Substitutions in a minibinder against a Mesotoga flavodoxin/nitric oxide synthase

The target was a Mesotoga protein annotated as a flavodoxin/nitric oxide synthase, possibly just one domain of it. Its site comprised a helical stretch from His18 to Glu25 and Leu26, neighboring strands bearing Val77, Ile79 and His110, and loop residues including Glu27 and Ala115.

Target sequence: MPRVVVLSKSRYGSSEKHATWIAEELEADLFAADSFDGKKFHSYECVVFGGSLYASELIGINVTNENFETLRNKKVVLISVGTSPARPEVLEEIKLKNLTPEMICHAEFHYLRGALTSIN

Starting 63-residue binder: MKEEKEEKFKEFLEKLKKDSKFKRFATFSFLLALSSKGMDVDEIIENYKKYKKIIEALYEYKN

All structures and binding outcomes here were computed, and none was measured. Substitutions were made in the binder, and each design was compared with the parent sequence, meaning the best one so far.

F25I replaced a loop phenylalanine that had no stable contact with the target. It was predicted to be harmless and left the parent unchanged. Isoleucine made no lasting contact either, and the loss of binder Ser36's contacts with target Gly114 and Ala115 had no evident cost.

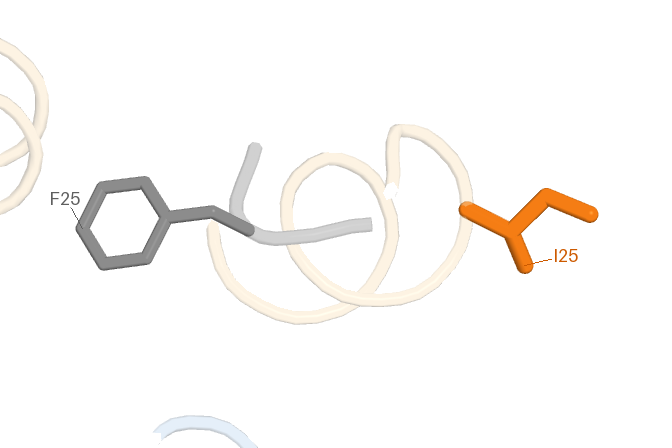
F25I, with the old side chain gray and the new one orange; target residues, blue in these close-ups, are too distant to appear. Only one of the repeated predictions is pictured each time, with dashes for its possible hydrogen bonds; the description keeps to bonds found in a majority of the models.

I55P and K62R came together. Binder Ile55, in the third helix, had packed against target Ile22 and Glu25, while loop residue Lys62 hydrogen-bonded to the target's Glu25 backbone and lay against Leu26 and Glu27. The pair was disfavored by the calculation, which could not place the binder reliably. Proline probably disrupted the helix, though neither substitution was tested alone.

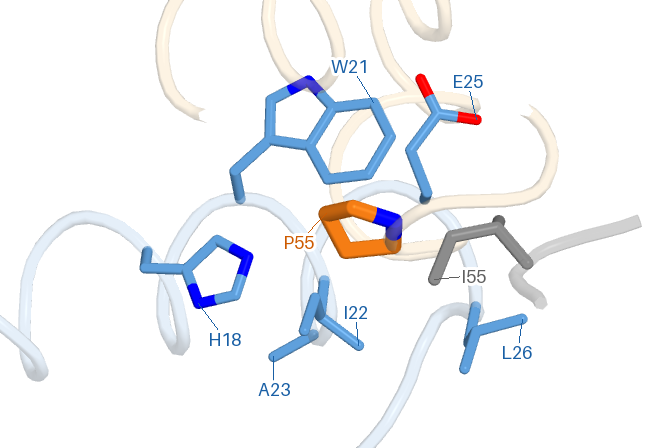
I55P laid onto the earlier pose, near target Trp21, Ile22, Glu25 and Leu26.

F25V put a smaller branched residue in place of the noncontacting Phe25. The prediction was essentially level with the parent. Valine also stayed off the target, and several contacts elsewhere disappeared, including binder Arg24's salt bridge to target Glu25.

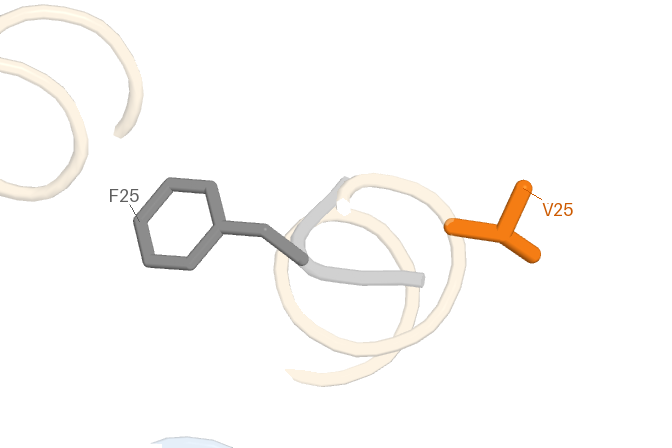
F25V, with no target residue close enough to draw.

F28M exchanged a second-helix ring that rested on target Trp21. By the model, this design was about as likely to bind as the parent. Methionine reached both Trp21 and His18, so a flexible hydrophobic chain apparently served as well as the ring.

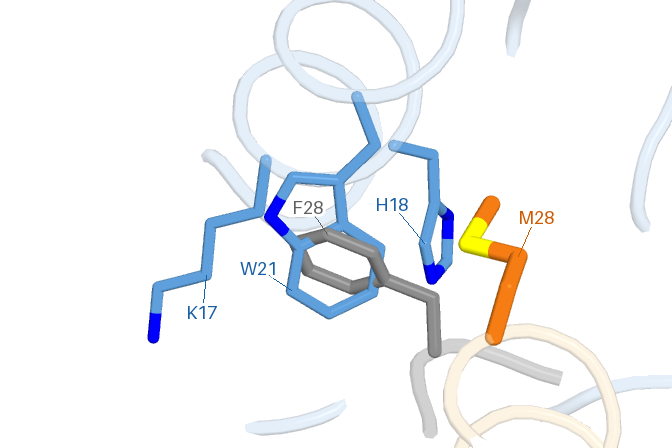
F28M beside target Lys17, His18 and Trp21.

G38K added a long, charged side chain at a loop position that only grazed target Arg113. The calculation was indifferent. Lysine likewise just brushed Arg113, suggesting a peripheral position.

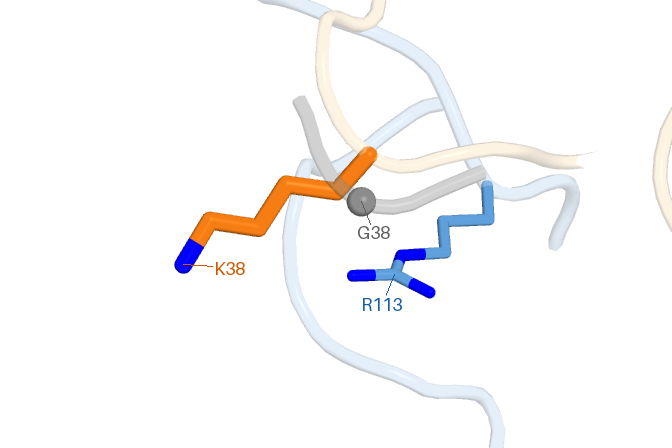
G38K near target Arg113.

F25A trimmed Phe25, still without a stable target partner, to a methyl group. This was predicted to be harmless. Alanine stayed clear of the target, while binder Thr27 picked up target Trp21. In this parent, size at position 25 seemed unimportant.

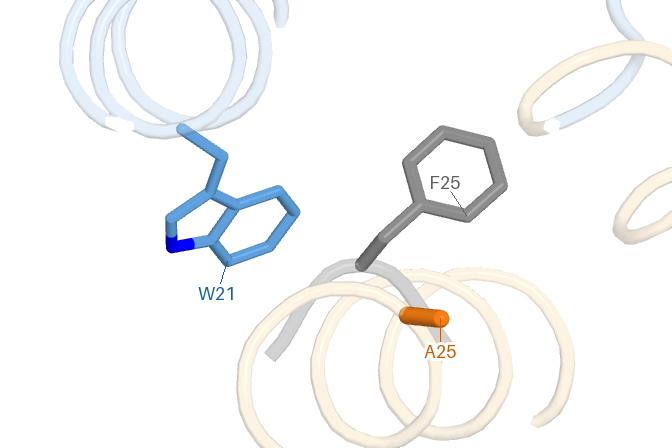
F25A with target Trp21.

R24K altered the loop arginine that formed a salt bridge with target Glu25. The design came out about even in the prediction. Lysine lost the bridge and merely skimmed target Glu24, although it preserved a positive charge near that acidic patch.

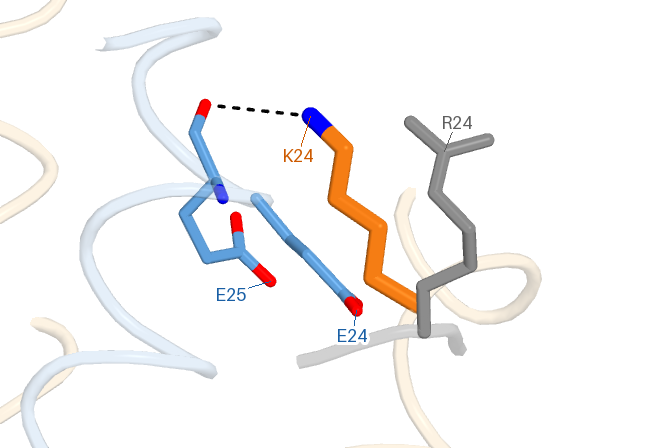
R24K near target Glu24 and Glu25.

F28K and S29E changed adjacent second-helix residues, of which Phe28 had packed on target Trp21 and Ser29 had no consistent contact. The design came out ahead in the prediction and became the parent sequence. Lys28 made no stable contact, but Glu29 formed a salt bridge with target Lys17 and leaned on Trp21. Binder Phe30 and Ala33 also met Trp21, and Arg24 gained packing on target Glu24. The helix seemed to have settled differently against the tryptophan, an effect that could not be assigned to either substitution alone.

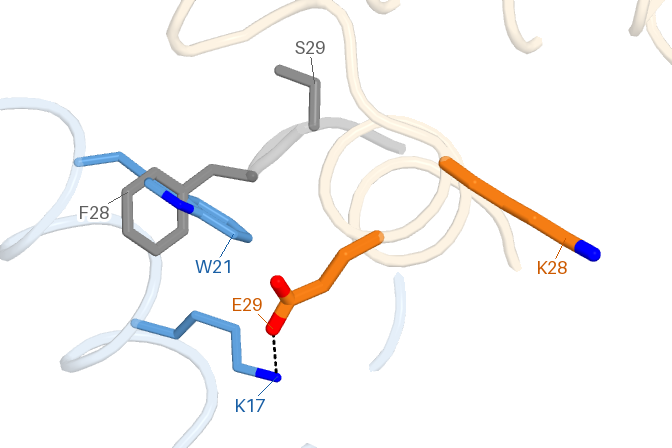
F28K and S29E beside target Lys17 and Trp21.

I54M replaced a third-helix isoleucine that packed on target His110. By the model, the binder was more likely to bind, and the substitution was carried forward. Methionine kept His110 and also reached Val77 and Ile79 on the target's strands. Its longer, unbranched chain probably covered that hydrophobic surface better, even though binder Lys50 lost its contacts with target Tyr111 and Leu112.

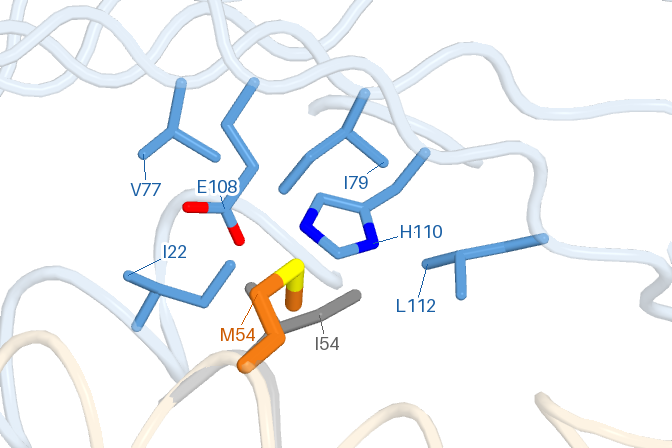
I54M among target Ile22, Val77, Ile79, His110 and Leu112.

R24L removed an arginine that now packed on target Trp21, Glu24 and Glu25 and formed salt bridges with both glutamates. It was predicted to be harmful. Leucine retained the packing but neither bridge. Given the tolerance of lysine in the earlier parent, positive charge was the likely missing ingredient.

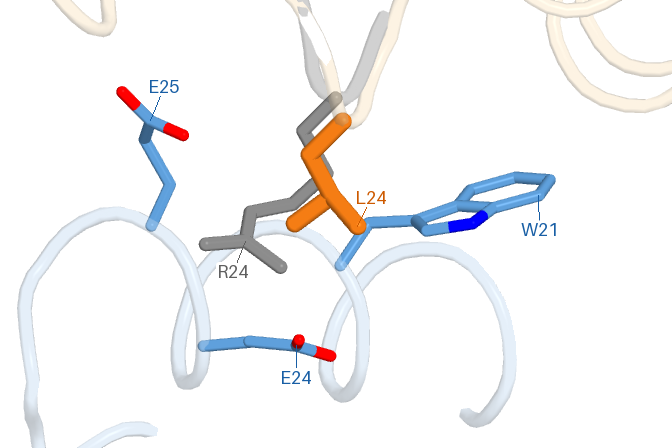
R24L against target Trp21, Glu24 and Glu25.

L32D put an acid in the second helix, where leucine by this stage made only glancing contact with target Ala115. The design fell behind in the prediction. Aspartate touched Ala115 just as lightly, and binder Ala33 even gained a backbone hydrogen bond to it, so the contacts did not explain the result. Aspartate's poor helix propensity may have contributed.

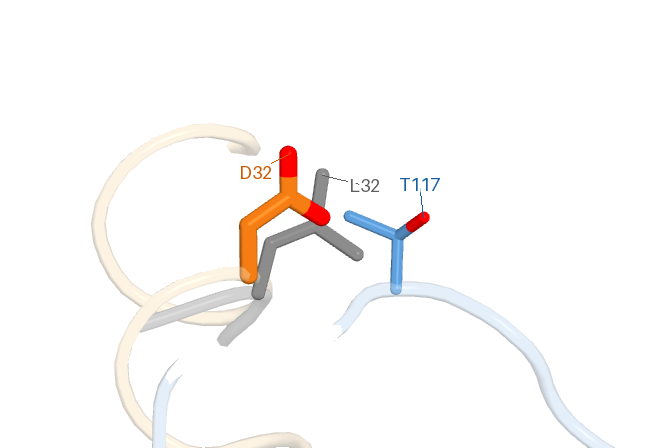
L32D near target Thr117.

F30I swapped out the second-helix ring lying against target Trp21. The calculation strongly disfavored it. Isoleucine still touched Trp21, but binder Arg24 lost its packing there and its grip on target Glu24. The broad ring may have both covered the tryptophan and helped position the preceding loop.

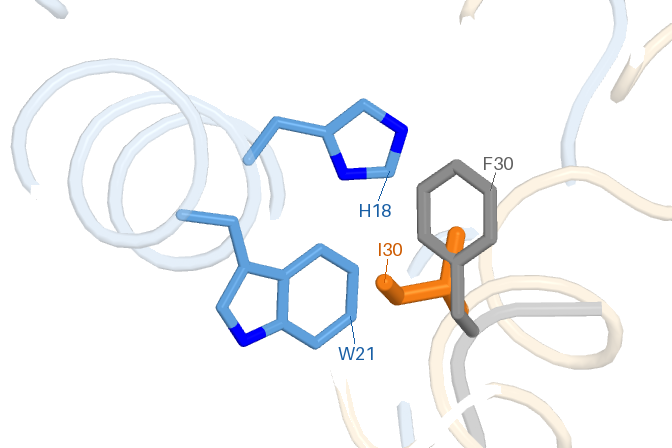
F30I beside target His18 and Trp21.

K62E reversed the charge of the lysine that bonded to the target's Glu25 backbone and lay along Leu26 and Glu27. The binder became much less likely to bind, by the model, and no dependable pose emerged. Glutamate cannot donate that side-chain hydrogen bond and was plausibly repelled by target Glu25 and Glu27.

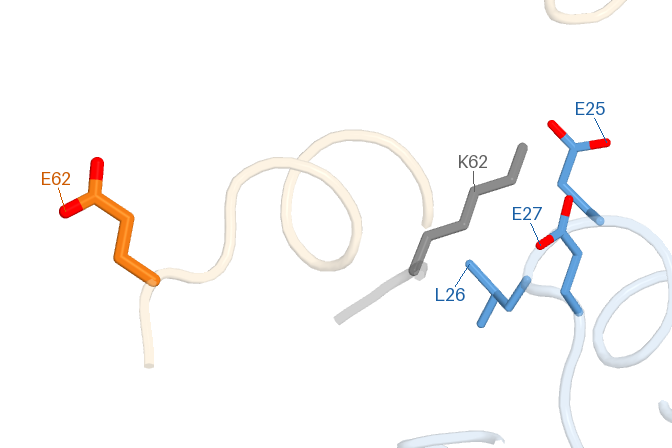
K62E laid onto the earlier pose, by target Glu25, Leu26 and Glu27.

F25R changed Phe25, which in this parent packed on target Trp21 and Glu25. It was predicted to be very harmful. Arginine made no stable contact, and neighboring Arg24 again lost target Trp21 and Glu24. The earlier tolerance at position 25 probably reflected a pose in which the ring had no interface role, although those substitutions were also all nonpolar.

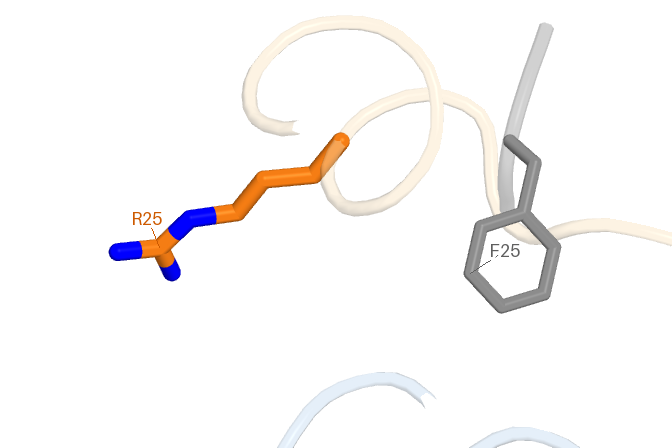
F25R, with no target residue in drawing range.

E60L replaced a third-helix glutamate whose backbone hydrogen-bonded to target Arg3. The calculation showed no real preference, and the parent stayed. Leucine kept the bond, as expected for an interaction made by the main chain.

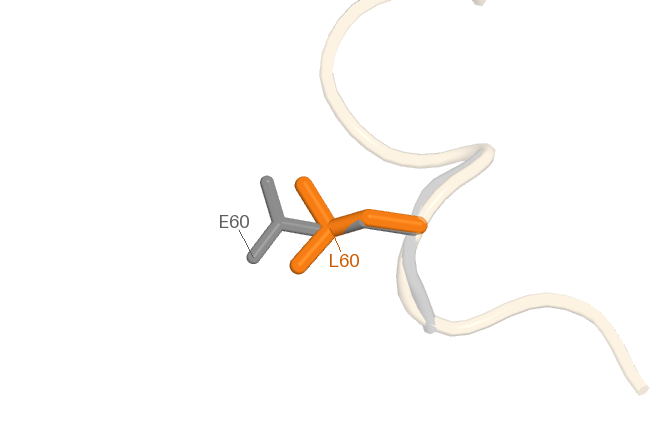
E60L, with no target residue near enough to show.

E60K put a positive charge at that same glutamate, with its backbone bond to target Arg3. It was favored by the calculation and became the parent sequence. Lysine only brushed Arg3, while binder Ala33 gained a backbone hydrogen bond with target Ala115. These contacts offered no clear explanation. Since leucine had been neutral, removing the acid seemed insufficient, and the added positive charge may have complemented nearby target acids.

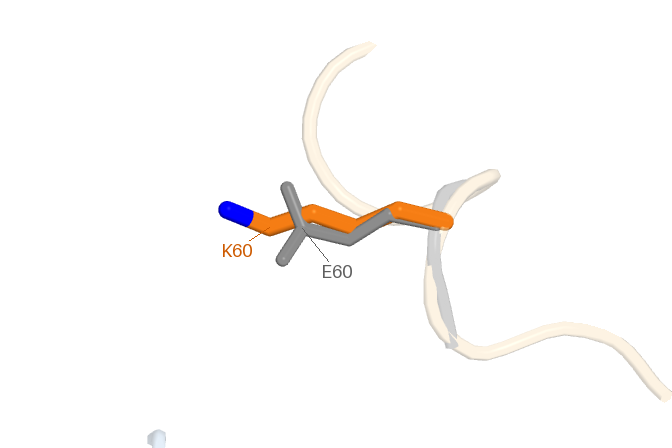
E60K, with no target residue close enough to appear.

The best design overall carried F28K, S29E, I54M and E60K. It came out far ahead of the start in the prediction, with a confidently modelled interface.

Final sequence: MKEEKEEKFKEFLEKLKKDSKFKRFATKEFLLALSSKGMDVDEIIENYKKYKKMIEALYKYKN

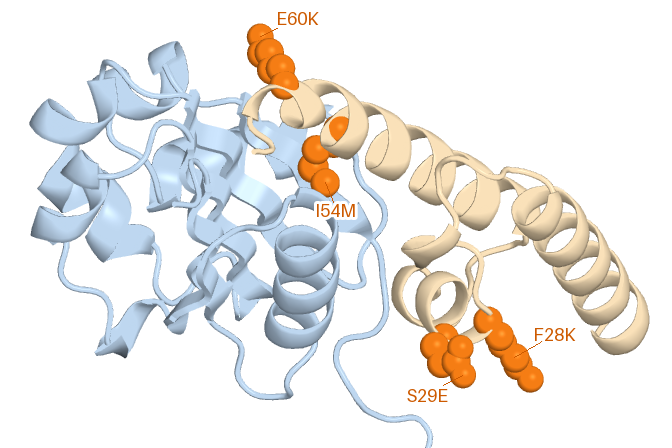
The final complex, with the target pale blue, the binder pale orange and the changed side chains as orange spheres.

For this target, the predictions favored phenylalanines at binder positions 25 and 30 against target Trp21, and positive residues at 24 and 62 beside the target's Glu24, Glu25 and Glu27. They preferred methionine at 54, reaching target Val77, Ile79 and His110, and lysine at 60. Lys28 and Glu29 were supported only as a pair, and neither held a stable contact in the final model.

The rest of the modelled interface relied largely on the third helix. Binder Tyr51 and Ile55 covered target Ile22, Leu58 and Tyr59 covered Leu26, Tyr61 lay on Val4 and Lys75, and Glu43 paired with Arg113, while binder Ala33 and Ser35 bonded to the target's Ala115 backbone. The calculations argued against acids at 32 or 62, leucine at 24, arginine at 25, isoleucine at 30 and probably proline at 55. They also suggested rechecking a tolerant position whenever the pose shifts.